The binder, an antibody Fv, covers an N-terminal loop and two adjoining helices of an HTH iclR-type domain-containing protein from the TACK group. This surface mixes aromatic and aliphatic side chains with charged ones. All structures are modelled, and every effect comes from comparing computed interface scores, not from measurement.

Target: MLIFRFFDMSDEAKIVEILKQNPAGLGTMQIVKLSGLKRAQVSRILEELVSKGVVVKKTKGCRVTYVVKE

Starting Fv: VH: EVQLVQSGGGLVKPGGSLRLSCAASGIHIFLYPMSWVRQAPGKGLEWVSVISSSGSTYYADSVKGRFTISRDNSKNTLYLQMNSLRAEDTAVYYCARDKSPASINVILAYWGQGTLVTVSS VL: DIQMTQSPSSLSASVGDRVTITCRASQSIGNLLNWYQQKPGKAPKLLIYAASNLQSGVPSRFSGSGSETEFTLTISSLHPDDFATYYCQQLSESARVTFGQGTKVEIK

A model of the two together, with the target as the first chain:
Amino acid sequence: MLIFRFFDMSDEAKIVEILKQNPAGLGTMQIVKLSGLKRAQVSRILEELVSKGVVVKKTKGCRVTYVVKE
Amino acid sequence: EVQLVQSGGGLVKPGGSLRLSCAASGIHIFLYPMSWVRQAPGKGLEWVSVISSSGSTYYADSVKGRFTISRDNSKNTLYLQMNSLRAEDTAVYYCARDKSPASINVILAYWGQGTLVTVSS
Amino acid sequence: DIQMTQSPSSLSASVGDRVTITCRASQSIGNLLNWYQQKPGKAPKLLIYAASNLQSGVPSRFSGSGSETEFTLTISSLHPDDFATYYCQQLSESARVTFGQGTKVEIK
């Protein structure tokens, strides 16, 4: 078994990795496009990650973005 | 401050069992692959096991069927259940967290302090 | 399985010396090789990942090079803090994680 296969990542880990590669932050729909996950899944995971202090939600005008706090 | 604090080692007779614990603080473990690595007295490093962020588990042949890696994300704690212990399992056991959630190459960036397991009659 | 062979097994050196440690793989592993430093009684510390990338917080006197089957760790000017045992570690097509046997760097 190969331990470095990408499909061994949880959906939460995938989103965190995407955000680490985009330190300026991304909006929900950008994360949906990059992850291939459903919008409902991405929204739920982002709220969970914010509540756990992994991700910070930022508001710039009408736009919401997310950045990794770590 | 990132810390991996280990416990659960000790002296055990051949055929016995032990459960090692590795409690993380300052980092989340549920997002990253977590590994166990051991080092017999006076010897080099030997990889033992890894659990991925999705929960997939992998083992070195020398421990397959006897050891079980697991984690409790709510306690931010990694475990190694060691059964059917043998004298050759005597080592310092380290837990380690991978550098990246996507770990293509096991890259062990954070290490616990180690715990000694001695298997002796 | 892929065998990892480090050379030398040990060396003696003085502060200020240039030190080179070699790790050879029995099969090509691309750039999938990491280097660790370990001092007695302490956990290993990651130095270099993916053959040549310096881990955050590691002094720039450490560098890594190589690919495929032959890799080197170089310490450009040895410091007192660098006397330790060094391990290479790989993961490749065989899906097994293996460490080299280690290279002990001692005070001359």

Residues are numbered sequentially along each chain. Initially, heavy CDR-H1 lies against the target's helices, CDR-H2 forms hydrogen bonds around target D8 and S10, and CDR-H3 reaches both the loop and the first helix. The light chain contributes L91, against target F4. Each round mutates the template, meaning the best design so far, and is compared with it.

In round 1, heavy S54K + light E93R ranks level with the template, which is retained. The CDR-H2 lysine still lies against target D8 and M9 but loses the serine's hydrogen bonds to the D8 backbone. Light position 93 makes no steady contact either way. Those bonds appear dispensable, although new contacts from heavy H28 and F30 may compensate.

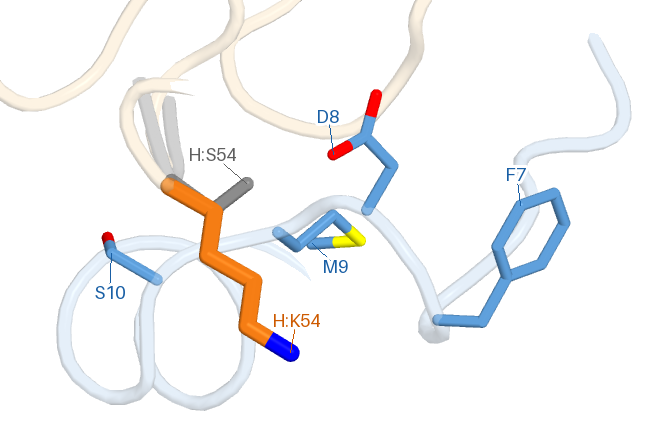
Heavy S54K beside target F7, D8, M9 and S10, with the old side chain in gray, the new one in orange and target residues in blue. Dashes in these pictures mark polar contacts in a single prediction; the text goes by what most predictions agree on, which may be fewer bonds.

Round 2 tests heavy L31S + light L91R, which is predicted to diminish binding sharply. The model cannot place this variant reliably. Heavy L31 normally rests on target E12, A13, V16 and V54, and light L91 on target F4. A small polar residue and a charged one probably replace these greasy contacts poorly.

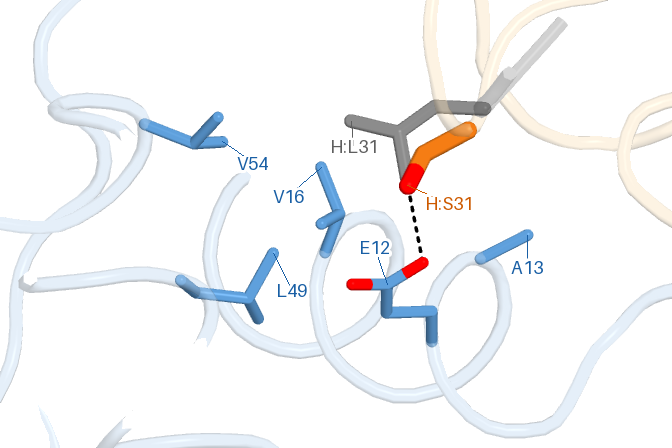
Heavy L31S with target E12, A13, V16, L49 and V54.

Heavy S52N + S53D, in round 3, is inferior by the score and also yields no dependable complex. The original CDR-H2 serines hydrogen-bond to the backbone of target D8 and S10, respectively. Larger side chains may not fit so close to the main chain, and aspartate brings negative charge to an acidic stretch.

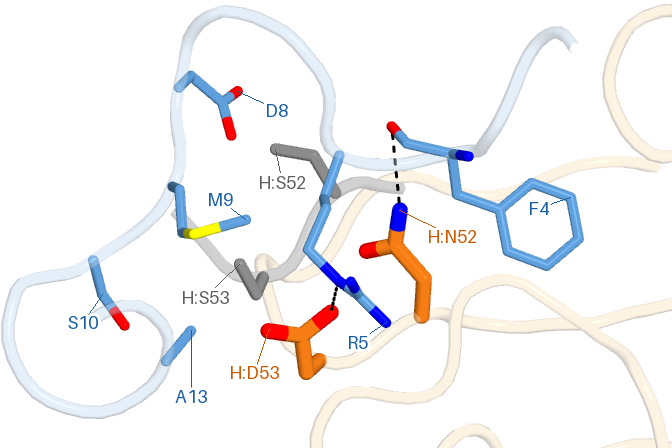
Heavy S52N + S53D near target D8, M9, S10 and A13.

In round 4, heavy Y58R + I104S leaves predicted binding essentially unchanged and is not adopted. Heavy Y58 had touched target I3 and hydrogen-bonded to D8, whereas the arginine lies on target F7, as heavy V50 and S52 now do. The serine gives up the isoleucine's contact with target F4. Gains on one aromatic ring may offset the losses elsewhere.

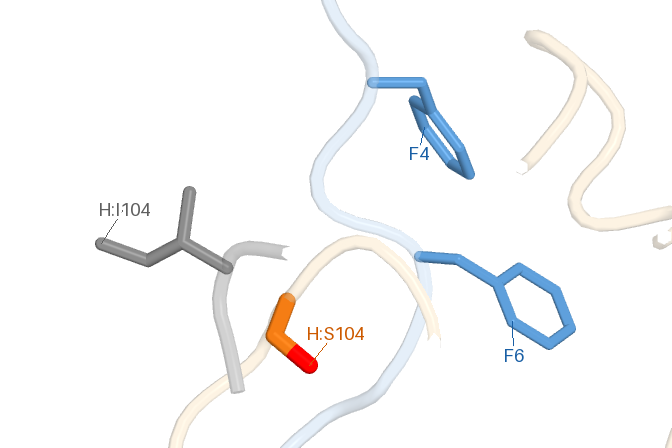
Heavy I104S with target F4 and F6.

Round 5 introduces heavy P101I + A102S, which ranks far higher and becomes the template. In CDR-H3, the proline touched only target A13, but the isoleucine extends across A13, V16 and E17. The serine only grazes target M9 and E17, where the alanine sat snugly. The pose shifts, bringing heavy P33, V50 and S52 onto target F7, while heavy Y32 and Y58 lose their hydrogen bonds to target K20 and D8, and heavy L31 leaves target V54. Broader nonpolar coverage of the helix and F7 plausibly outweighs these losses, though neither mutation is tested alone.

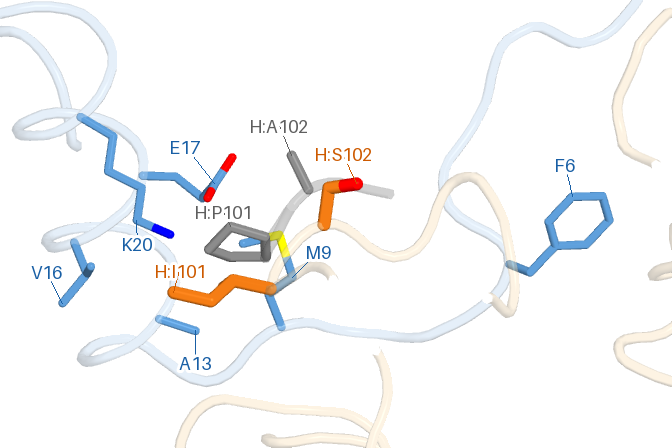
Heavy P101I + A102S with target M9, A13, V16, E17 and K20.

With heavy L31I + S53V in round 6, the design ranks far lower. Its placement is uncertain. In the template, heavy L31 covers target E12, A13 and V16, and heavy S53 bonds to the target S10 backbone. Valine has no hydroxyl to offer, and isoleucine branches closer to the main chain than leucine, so either could disturb the fit.

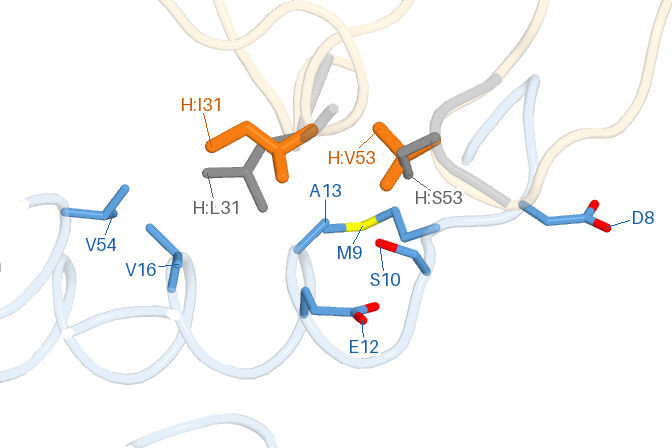
Heavy L31I + S53V, overlaid on the template's pose, with target S10, E12, A13 and V16.

Round 7, heavy F30L + S52D, is markedly inferior by the score. No reliable arrangement emerges. The heavy F30 ring spans target E12, L49, K52 and V54, an area leucine may underfill. Heavy S52 touches target F7 and bonds to the D8 backbone, where an aspartate would risk charge repulsion.

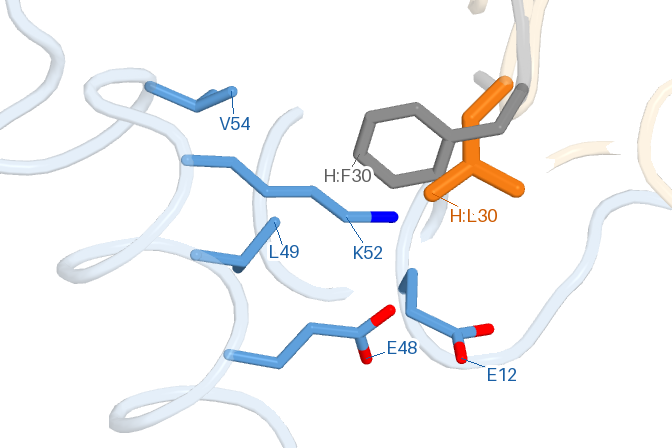
Heavy F30L, overlaid on the template's pose, with target E12, L49, K52 and V54.

In round 8, heavy S103H + light E93R is predicted to boost binding, and both mutations are carried forward. The CDR-H3 histidine preserves the serine's main-chain hydrogen bond with target F6 and its contact with F7, and also reaches M9. The CDR-L3 arginine only brushes target F6, much as the glutamate did. Heavy P33 leaves target F7, and heavy I101 leaves target A13. Added contact with methionine is a possible explanation, but the histidine's effect is not isolated.

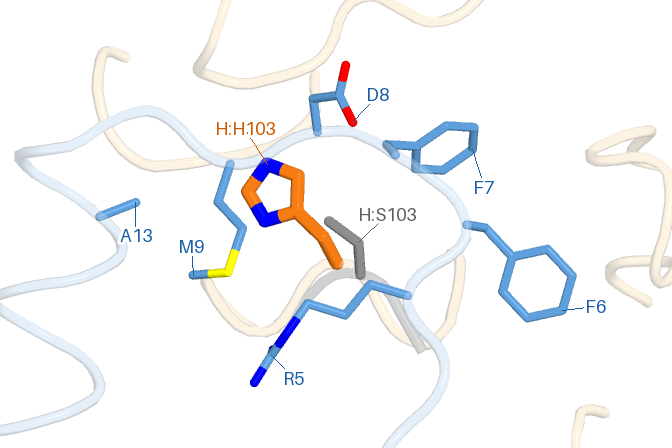
Heavy S103H with target F6, F7, D8 and M9.

Heavy L31P + S56A, in round 9, ranks much lower. The model finds no convincing placement. Proline removes the leucine that covers target E12, A13 and V16 and constrains CDR-H1, while alanine removes the hydroxyl available to bond with target D8. Either loss could be responsible.

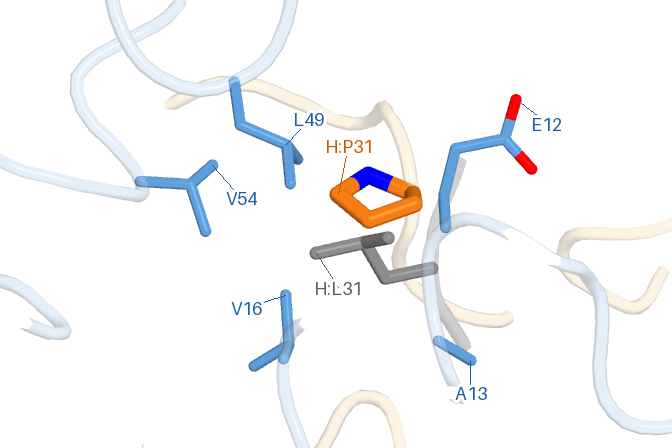
Heavy L31P with target E12, A13 and V16.

Round 10 pairs heavy S56P + I101M and is predicted to diminish binding substantially. The methionine keeps the isoleucine's contacts with target V16, E17 and K20 and adds A13. The proline, however, loses the serine's hydrogen bond to target D8, and heavy S52 loses its bond to the D8 backbone. The contacts point toward a disrupted CDR-H2 network, although methionine's flexibility may also carry a cost.

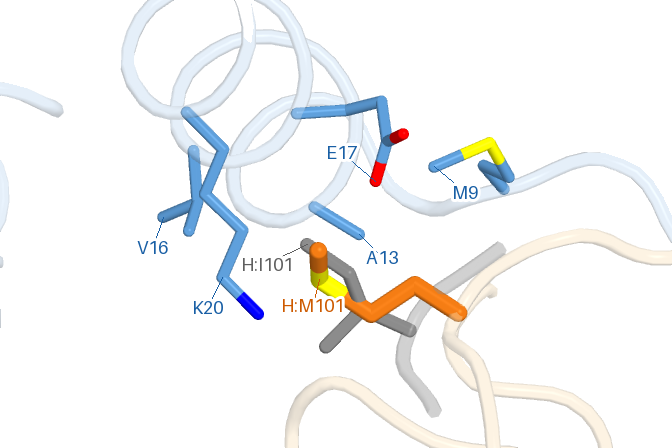
Heavy I101M with target A13, V16, E17 and K20.

For heavy S54D + I101R, in round 11, the design is far inferior by the score. The complex cannot be modelled with confidence. Aspartate replaces a serine that contacts target D8, potentially pairing like charges. Arginine might complement target E17, but it would also put a long, charged group where isoleucine meets V16 and K20.

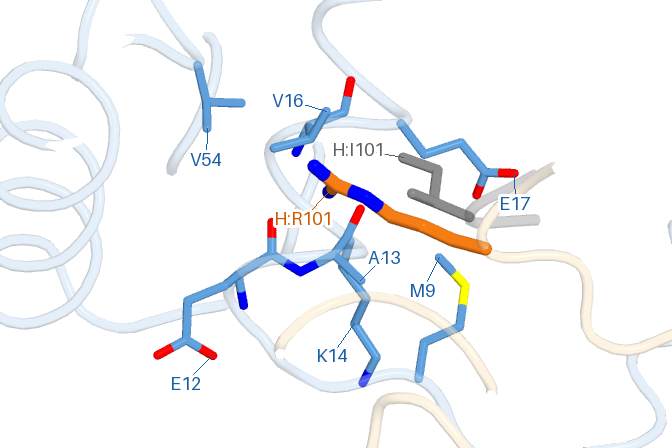
Heavy S54D + I101R is represented by I101R, overlaid on the template's pose, with target A13, K14, V16 and E17.

In round 12, heavy F30Q + I101L ranks far below the template. Leucine contacts the same target residues as isoleucine, V16, E17 and K20. Glutamine merely skims target E12 and K52 and abandons L49 and V54, while heavy H28 loses its hydrogen bond to the target K52 backbone. Loss of the aromatic contact between the helices is the likelier cause.

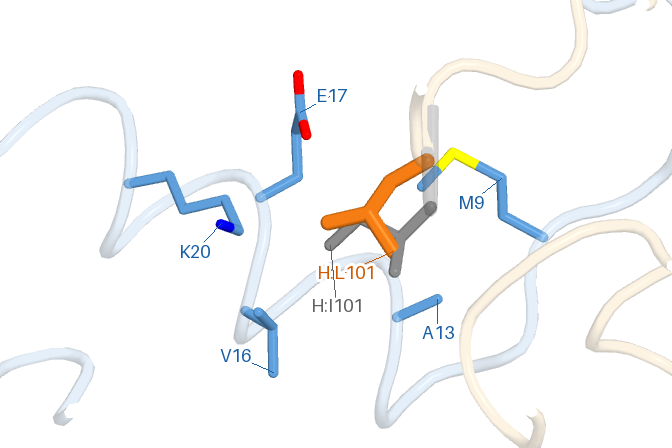
Heavy I101L with target A13, V16, E17 and K20.

Round 13 brings heavy H28W + S54A, which is superior by the score and becomes the template. The CDR-H1 tryptophan retains the histidine's hydrogen bond to the target K52 backbone and now also rests against that lysine, whose aliphatic stem suits a broad ring. Alanine gives up a bond to the target D8 backbone but contacts both D8 and M9. Heavy S52 gains a bond to the D8 side chain, and light L91 reaches target F7. Both mutated sites may contribute.

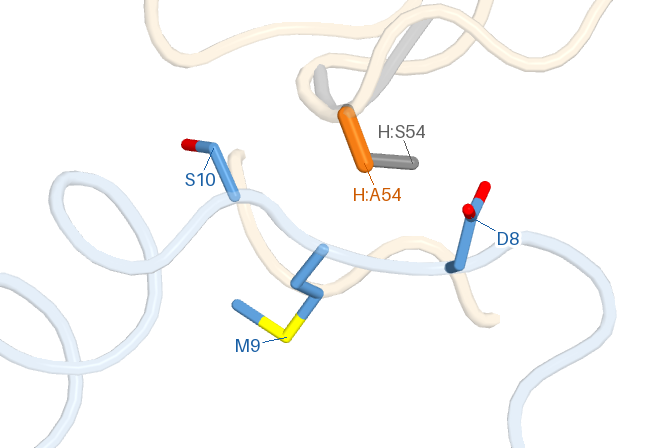
Heavy S54A with target D8, M9 and S10.

Heavy I101F + S102G, in round 14, is predicted to diminish binding greatly. Phenylalanine adds target A13 to the isoleucine's contacts, but the pose shifts. Glycine lacks the main-chain hydrogen bond that heavy S102 made to target R5. Heavy H103 loses its hold on target F6 and F7, and heavy S53 loses its bond to the S10 side chain. Excess bulk or greater flexibility may pull CDR-H3 away from the target loop.

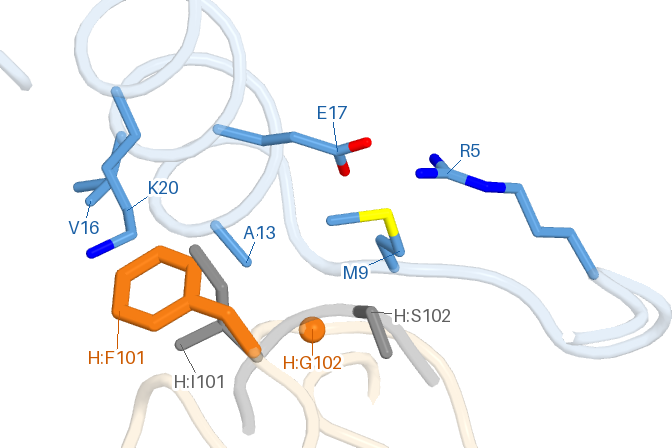
Heavy I101F + S102G with target R5, M9, A13, V16, E17 and K20.

In round 15, heavy S53L + Y58I ranks much lower. No trustworthy pose results. Heavy S53 bonds to both the backbone and side chain of target S10, which a leucine side chain cannot do, and isoleucine replaces the tyrosine resting on target F7. As with aspartate and valine, loss of the small hydroxyl at heavy position 53 is a plausible cause.

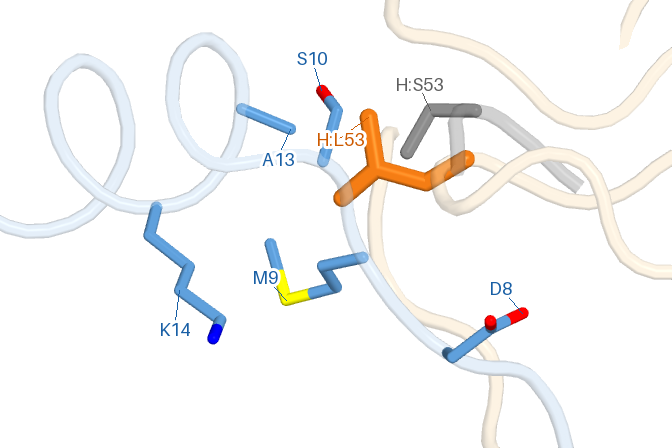
Heavy S53L, overlaid on the template's pose, with target D8, M9, S10 and A13.

Round 16, heavy I104K + N105E, is comparable by the score, so the template stands. Lysine trades the isoleucine's contact with target I3 for one with R5, despite their like charges. Glutamate, like the asparagine before it, only grazes the target's aromatic residues. This part of CDR-H3 appears tolerant.

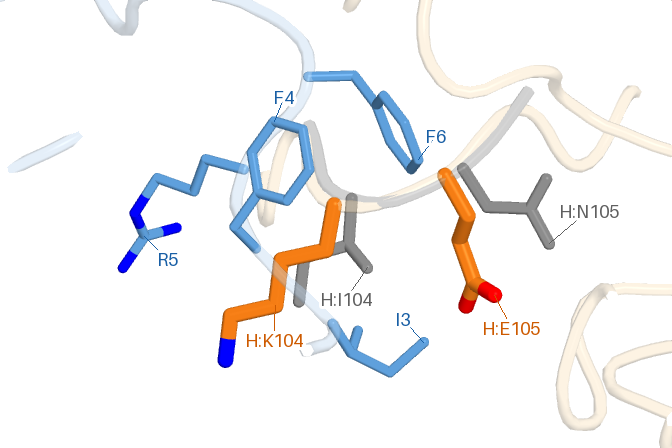
Heavy I104K + N105E with target I3, F4, R5 and F6.

In round 17, heavy S102A + H103S ranks about equal and is not kept. Both positions return to their starting residues. Alanine exchanges the main-chain bond to target R5 for contacts with M9 and E17, while serine loses the histidine's bond to target F6 and its close contact with F7 and M9. Heavy P33 and S52 move onto target F7. The two pairs seem to be alternative ways of covering the loop, which suggests, without proving, that heavy I101 accounts for much of the gain in round 5.

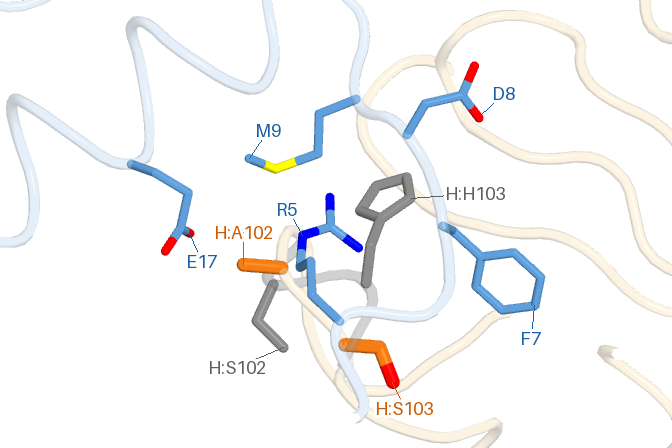
Heavy S102A + H103S with target R5, F7, M9 and E17.

Heavy S52V + H103Y, in round 18, is predicted to diminish binding. Valine touches target D8 but forms neither of the serine's hydrogen bonds to it. Tyrosine lies on target D8 and M9, losing the histidine's F6 bond and F7 contact. Heavy S53 and S56 also lose bonds to target S10 and D8. A new main-chain bond from heavy A54 to target D8 apparently does not make up for this thinner polar network.

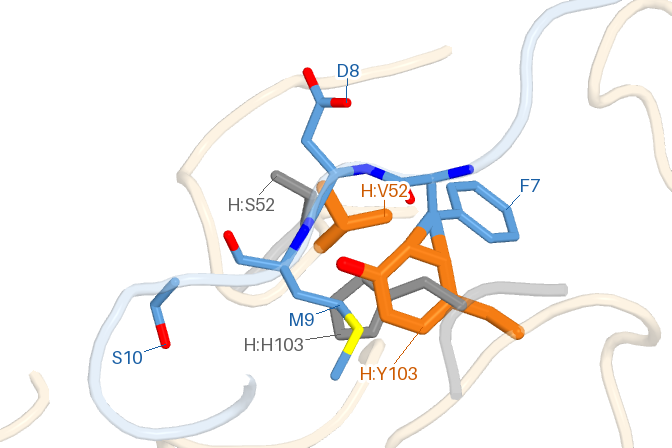
Heavy S52V + H103Y with target F7, D8, M9 and S10.

The best design is the template from round 13, carrying heavy H28W + S54A + P101I + A102S + S103H + light E93R. It ranks far higher than the start, and its interface is modelled with confidence.

Best Fv: VH: EVQLVQSGGGLVKPGGSLRLSCAASGIWIFLYPMSWVRQAPGKGLEWVSVISSAGSTYYADSVKGRFTISRDNSKNTLYLQMNSLRAEDTAVYYCARDKSISHINVILAYWGQGTLVTVSS VL: DIQMTQSPSSLSASVGDRVTITCRASQSIGNLLNWYQQKPGKAPKLLIYAASNLQSGVPSRFSGSGSETEFTLTISSLHPDDFATYYCQQLSRSARVTFGQGTKVEIK

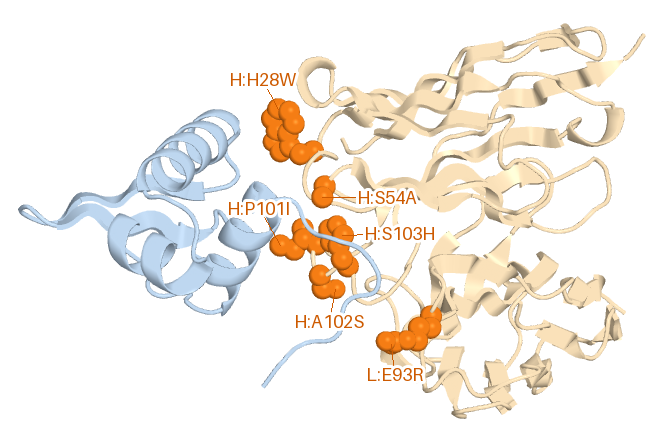
The final complex, with the target in pale blue, the binder in pale orange and side chains that differ from the start as orange spheres.

Because mutations come in pairs, preferences at single positions remain inferences. On the target's helices, the predictions favor well-fitted nonpolar side chains: tryptophan at heavy 28 against target K52, phenylalanine at heavy 30 over target L49 and V54, leucine at heavy 31 on target A13 and V16, and isoleucine at heavy 101 along target V16, E17 and K20. Shape seems to matter, since hydrophobic substitutes at the last three positions appear only in lower-ranking designs.

On the loop, the predictions favor serines at heavy 52, 53 and 56 to hydrogen-bond with target D8 and S10, with alanine suitable at heavy 54. Target F6 and F7 are covered by heavy V50, Y58, H103 and V106 and light L32, L91, R93 and A95, while heavy 104 and 105 have latitude. The changes to avoid are acidic residues near target D8, replacement of those three serines, loss of the ring at heavy 30, and changes at heavy 101 and 102 that draw CDR-H3 off the loop.